# Substitutions in a minibinder against an archaeal methyltransferase

This site asks a binder to cover nonpolar side chains on a helix and a neighboring proline- and valine-rich loop, while accommodating the charged and polar groups around them. The target is an archaeal methylated-DNA--[protein]-cysteine S-methyltransferase, and the binder is a helical miniprotein of 78 residues. All structures and binding effects described here are computed predictions, not measurements.

Target sequence: MKMSMDEEMSIMVYRLVSMVPKGRVCTYSDLARALGKPKAYRLVGRILNKNPNPVVVPCHRVVRSDGRVGGYMHGYEAKRMLLEGEGIRIDGKGLIVDFDSVRFRLDKINK

Starting binder: MTMAELRKYSWSELERMLEEAKRKGDGMLGFKILTMLHQKAGEALRKYGTEEDRRQYERVKREFKEFLDAIAKEILAR

The two are predicted to dock like this:
């Protein structure tokens, strides 16, 4: 075994995010909960900001639990453009329209 | 090792390094190496645009997803 616990956590986050389909989103707290660490949502955000491969690991699909788009490693406008290009509607205040309808559930984690 | 350091290696060197990372169970290094191979395949596809470049790009992308899933399953099995 050659990975630290922090590196293993990062791999688990990246894998879960890679499962989120185009046109859907999940949240930082859903990811933290799926990892069995429900209070670790800020750590999840830091892990996603270090993501070296956003094409395979679509971290732009991770948003806030209140439905706001939130920050992104390449800036809010880039995140907004990516999400809108996938068919997600976002209002002028950065809130996802019909958030519950586009929310992807991580119910089948660890399969 | 950083992505900037990895960029300096050739394709064949990166492939050899990937197999060593897999053998040692160094999943984060393997993740980074596959990311670099994916980037280099994308650069080749944009520059030359051949059918071979497209197949290689898609193959590396598929390999990356399979690797990520395999490492995560290994972590969960412990």
């Amino acid at each position: 075994m050659k990975m630290s616990m922090d590196e293993e956590m990062s791999i688990m986050v990246y894998r879960l995010v890679s499962m989120v389909p185009k046109g859907r989103v999940c949240t930082y707290s859903d990811l933290a909960r799926a990892l069995g660490k429900p209070k670790a949502y800020r750590l999840v955000g830091r892990i996603l900001n270090k993501n070296p491969n956003p094409v395979v690991v679509p971290c732009h699909r991770v948003v806030r639990s209140d439905g706001r788009v939130g920050g992104y490693m390449h800036g809010y406008e880039a995140k907004r453009m990516l999400l809108e290009g996938e068919g997600i509607r976002i209002d002028g205040k950065g809130l996802i329209v019909d958030f519950d309808s586009v929310r992807f559930r991580l119910d089948k984690i660890n399969k | 090792m950083t992505m900037a350091e990895l960029r300096k290696y050739s394709w064949s060197e990166l492939e050899r390094m990937l197999e060593e990372a897999k053998r040692k169970g160094d999943g984060m290094l393997g993740f980074k190496i596959l990311t670099m191979l994916h980037q280099k395949a994308g650069e080749a596809l944009r520059k030359y645009g051949t059918e071979e470049d497209r197949r290689q790009y898609e193959r590396v992308k598929r390999e990356f997803k399979e690797f990520l899933d395999a490492i995560a399953k290994e972590i969960l099995a412990r």

Binder helix 4 lies along target I11, M12 and R15, while helix 3 reaches from target I11 to the loop around P52 and N53. Each round is compared with the parent, the best design up to that point. Residues belong to the binder unless identified as the target's.

## Helices 3 and 4 across the site

Round 1 makes I71V, and predicted binding is stronger. Both side chains rest against target I11 from helix 4. The shorter valine may fit more easily, although the contacts do not show why. V71 is carried forward.

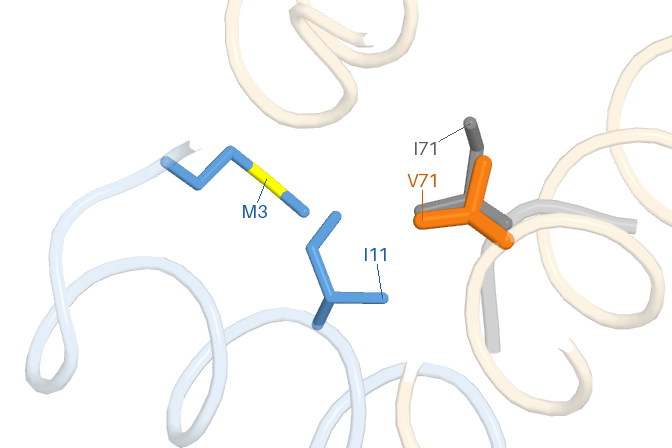
I71V beside target M3 and I11, with the old side chain gray, the new one orange and target residues blue. These views use one predicted model apiece and draw its polar contacts as dashes; the text counts only contacts that most of the models share.

Round 2 combines F31G and T35I in helix 3, for a large predicted loss. In the parent, F31 spans target I11, Y14, P52 and V57, and T35 meets target P52 and N53. The variant cannot be placed reliably on the target. Glycine removes a bridging ring and tends to destabilize helices, while isoleucine replaces a hydroxyl with nonpolar bulk. Either could be responsible, and neither is kept.

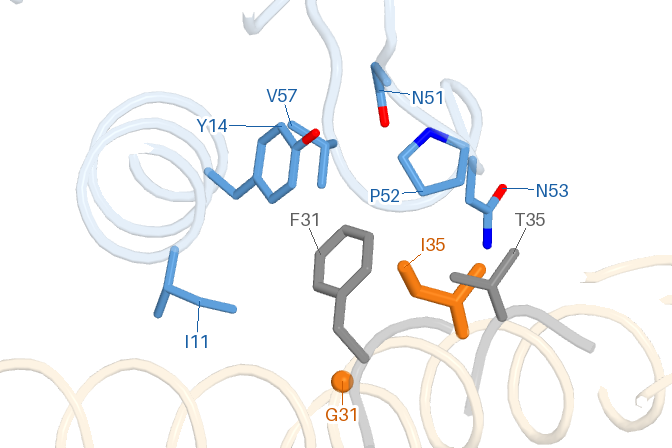
F31G and T35I with target I11, Y14, P52, N53 and V57.

In round 3, T35S with K73D gives higher predicted affinity. Serine keeps threonine's contact with target P52 but not N53. On helix 4, K73 has no steady partner, whereas D73 forms a salt bridge with target R15. Among other shifts, Q39 gains a hydrogen bond to the backbone of target P52. Less bulk by the loop or better charge pairing could help, but their effects are not separated. Both substitutions enter the parent.

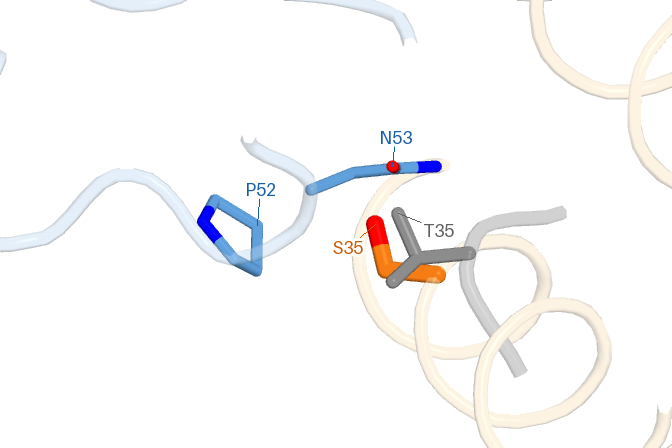
T35S beside target P52 and N53.

Round 4 pairs A72L with D73G, and predicted binding is much weaker. Leucine retains alanine's contacts with target M12 and R15 and also reaches I109. Glycine gives up the salt bridge to target R15, and D69 loses a backbone hydrogen bond to that arginine. Crowding at position 72 or a less stable helix could explain the result. The parent stands.

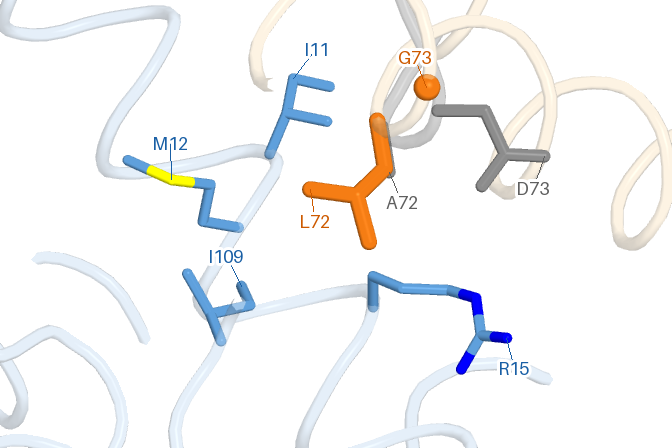
A72L and D73G with target I11, M12, R15 and I109.

## The target's N-terminus and its proline-rich loop

K24Q, in round 5, leaves predicted affinity about the same. This helix 2 position goes from grazing target K2 to hydrogen bonding with it, a bond that may add little where water competes. K24 stays.

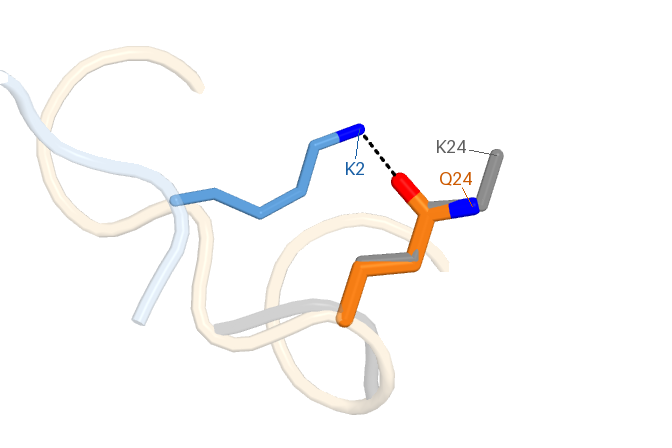
K24Q beside target K2.

The round 6 variant, with F64W and V71L, is expected to be a much weaker binder. Tryptophan meets target N53, V56 and V57, as phenylalanine does, while position 71 keeps target I11 and trades target M3 for M1. K65 loses target V56, and L68 loses target R15. The larger side chains may displace helix 4, though neither can be blamed alone. Both are dropped.

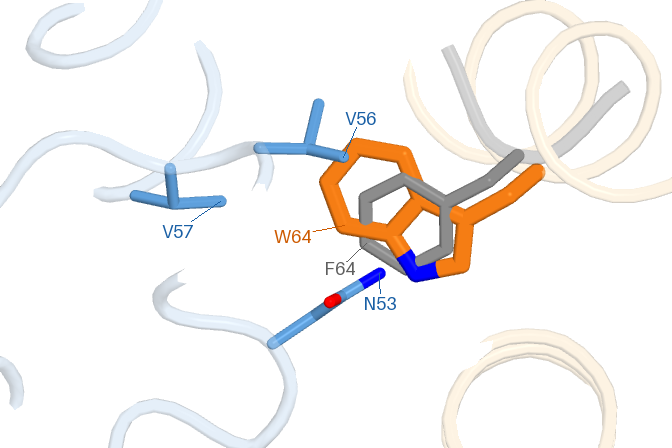
F64W with target N53, V56 and V57.

Round 7 makes F64A, a predicted gain. Alanine only brushes target N53 and V56 and no longer reaches V57. Helix 3 contacts shift too: F31 exchanges target I11 for V57, M28 gains target Y14, and Q39 loses its hydrogen bond. Removing the ring may let the helices settle better around the loop, despite less direct contact. A64 joins the parent.

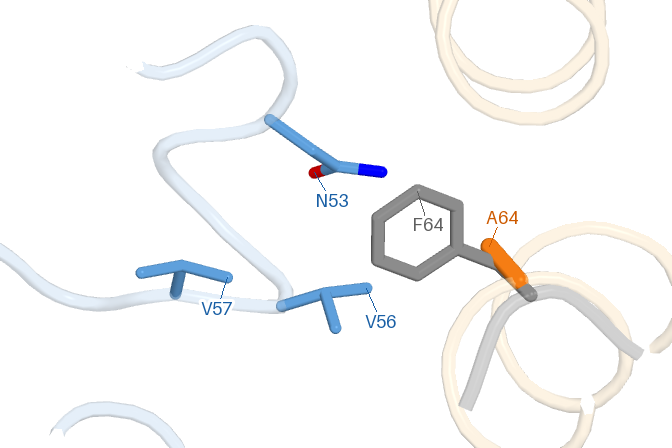
F64A with target N53, V56 and V57.

With K32R in round 8, predicted binding is essentially unchanged. Both residues lie against target P52 from helix 3, offering a long aliphatic stem and the same charge. The parent keeps lysine.

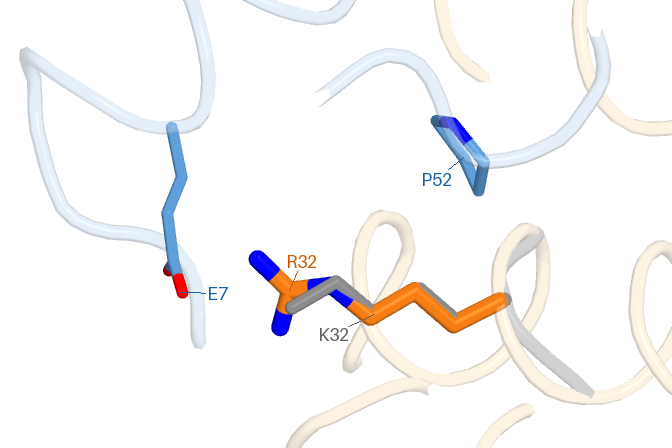
K32R with target E7 and P52.

Round 9 tries G25E, with no clear predicted gain or loss. Glycine in this binder loop skims target K2 and M3, and glutamate skims target M1 and M3, while D26 loses touch with target K2. The added charge finds no salt bridge, and G25 remains.

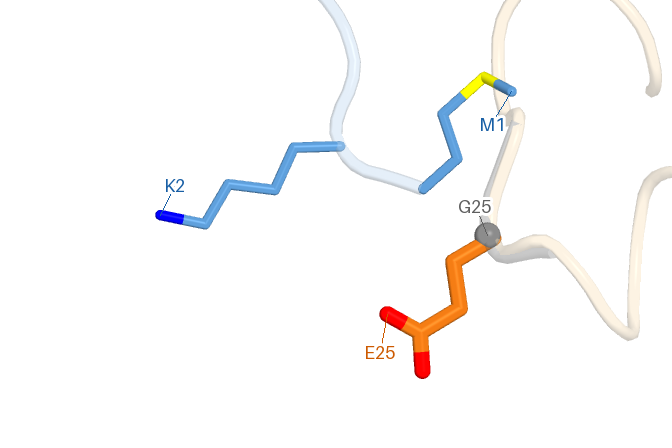
G25E near target M1 and K2.

## The middle of the interface

L68V in round 10 leaves predicted affinity level. Leucine on helix 4 contacts target I11, Y14 and R15, whereas valine reaches only I11. A smaller aliphatic group apparently suffices, but the parent retains L68.

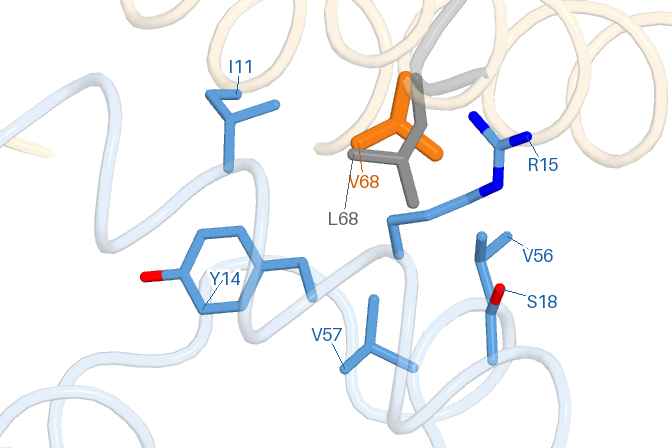
L68V with target I11, Y14, R15, S18, V56 and V57.

Round 11 introduces S35F, and predicted affinity is much lower. In the current parent, serine sits against target P52 and N53 and hydrogen bonds to N53. Phenylalanine touches both and adds target P54, but cannot make that bond. The position probably has little room for a ring, and the lost hydroxyl may add to the cost. S35 stays.

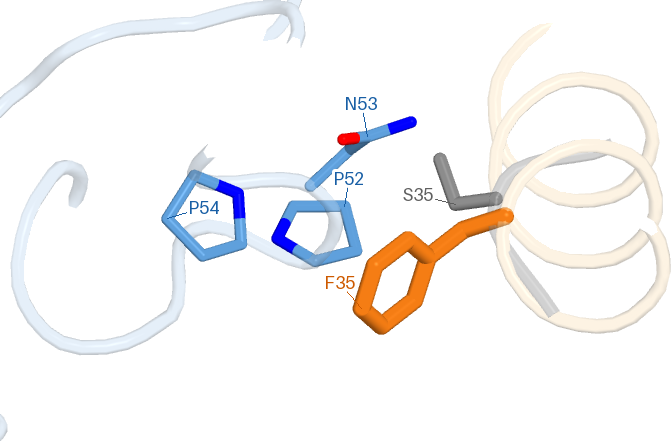
S35F beside target P52, N53 and P54.

## The rim and the face of the target helix

In round 12, K24D makes little difference to predicted binding. Aspartate, like lysine, has only glancing contact with target K2, so reversing the charge yields no salt bridge. D26 also loses its contact with that lysine. The substitution is set aside.

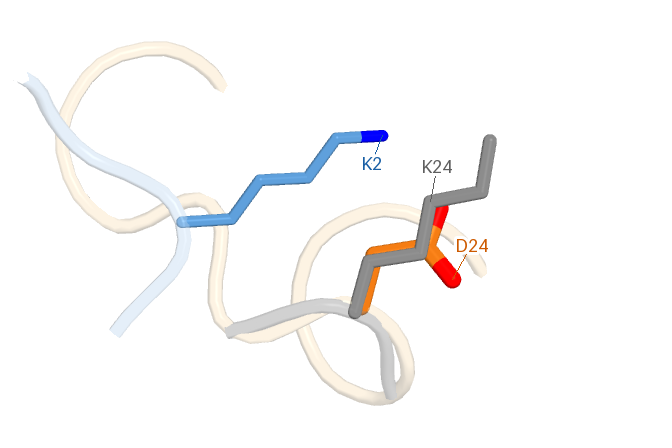
K24D beside target K2.

Round 13 places R78Q at the binder's C-terminus, and predicted affinity holds steady. Arginine leans on target M1 and forms a salt bridge with target E8, while glutamine scarcely reaches either. An ion pair at a potentially mobile chain end may be worth little. R78 is retained.

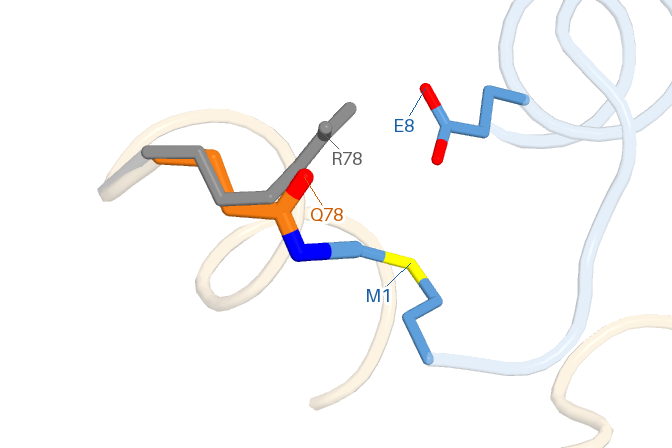
R78Q with target M1 and E8.

The round 14 variant, H38V with D73E, is expected to bind about as well as the parent. Valine on helix 3 keeps histidine's contact with target V55 but loses the hydrogen bond to target N53. Glutamate preserves the salt bridge with target R15. The histidine's bond seems dispensable, unless the substitutions offset each other. Neither is adopted.

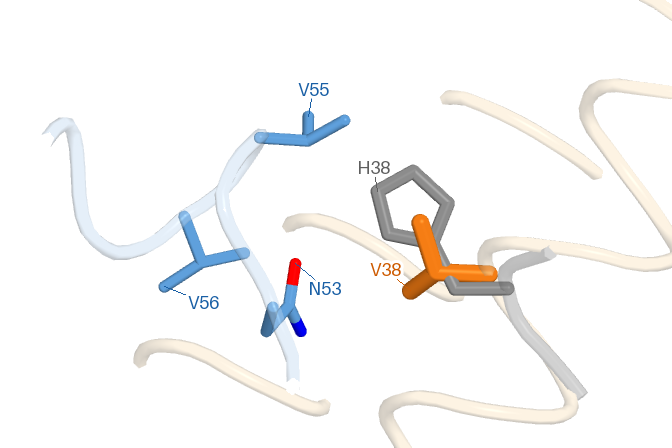
H38V with target N53, V55 and V56.

Round 15 combines M28L and D73Q, with no appreciable change in predicted binding. Methionine on helix 3 touches target M3, E7, I11 and Y14, of which leucine keeps E7 and I11. Glutamine only grazes target R15, and D69 also loses contacts there. The position 73 salt bridge therefore appears not to be essential, at least alongside L28. The parent is unchanged.

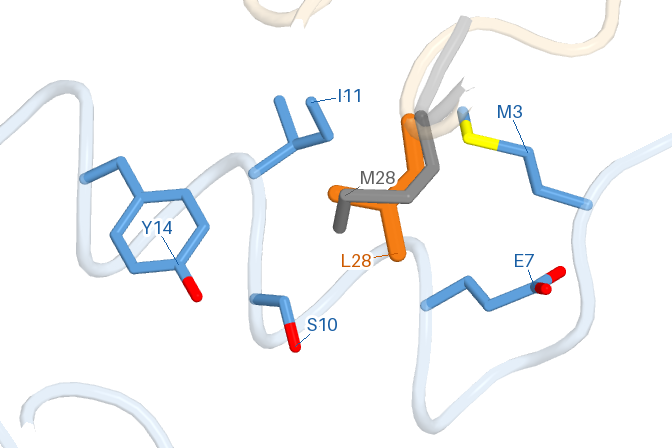
M28L with target M3, E7, S10, I11 and Y14.

L68W, in round 16, brings a large predicted loss. Tryptophan keeps leucine's contacts with target I11, Y14 and R15 and extends to V56 and V57. Meanwhile F31 loses target Y14, and M28 loses target M3. Since valine is tolerated here, the likely problem is excess bulk that disturbs neighboring packing. L68 stays.

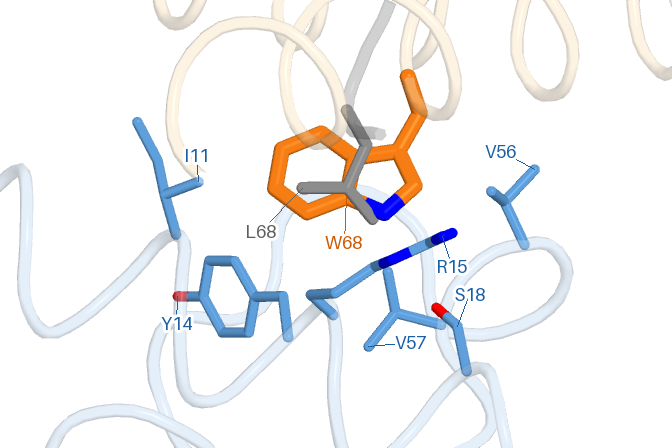
L68W with target I11, Y14, R15, S18, V56 and V57.

Round 17 makes I75Y, and predicted affinity is similar to the parent's. Tyrosine keeps isoleucine's contacts with target E8 and M12, gives up target M3 and I11, and reaches target K111. Near the end of helix 4, a ring may have room to turn outward. I75 remains.

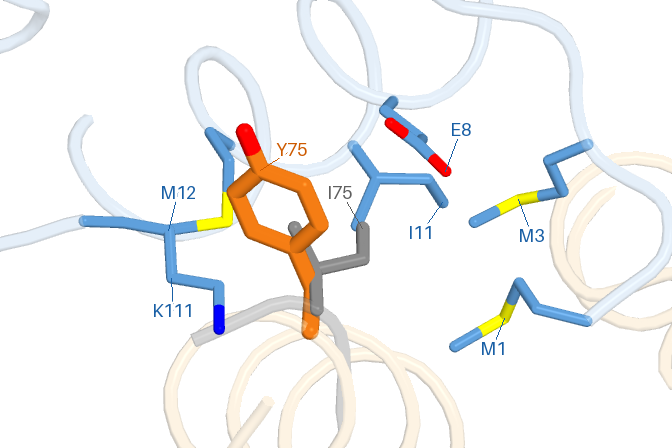
I75Y with target M1, M3, E8, I11, M12 and K111.

With K24E in round 18, predicted binding stays about the same. Glutamate turns a marginal contact with target K2 into a salt bridge, but the cost of shedding water may cancel the attraction. It is not carried forward.

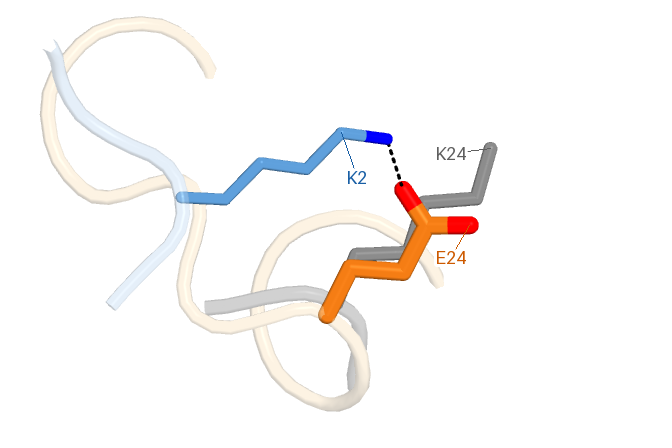
K24E beside target K2.

## The complete interface

The best design overall comes from round 7 and carries T35S, F64A, I71V and K73D. It is expected to be a much stronger binder than the starting design.

Final binder: MTMAELRKYSWSELERMLEEAKRKGDGMLGFKILSMLHQKAGEALRKYGTEEDRRQYERVKREAKEFLDAVADEILAR

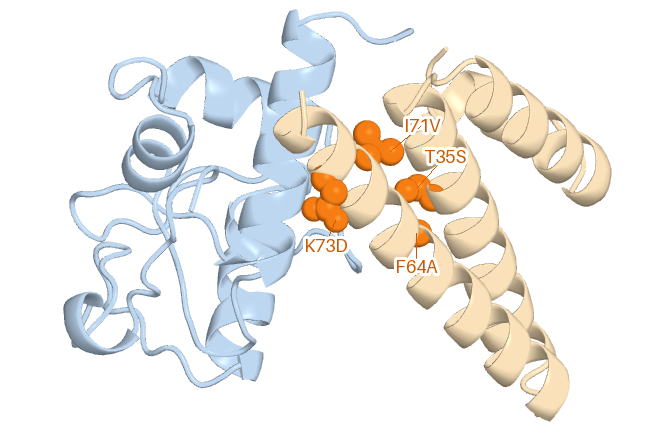
The whole final complex, with the target pale blue, the binder pale orange and side chains that differ from the start shown as orange spheres.

## What this target wants from a binder

The predictions favor a nonpolar face that fits without crowding. M28, L68, V71, A72 and I75 cover the target helix around I11, M12 and Y14, while aromatic F31 bridges target Y14 and the loop at P52 and V57. Valine is preferred to isoleucine at position 71, and either leucine or valine serves at 68.

Beside the target loop, the predictions favor small residues: alanine at binder position 64 and, less certainly, serine at 35. An acidic residue at 73 complements target R15, though its benefit is not isolated and a variant with glutamine fares similarly. Adding or removing polar contacts at rim positions 24 and 78 makes little predicted difference.

The clearest things to avoid are phenylalanine at 35 and tryptophan at 68, which touch more of the target yet sharply lower predicted affinity. Paired substitutions also suggest caution with extra bulk at 64, 71 and 72, and with glycine at helical positions 31 and 73.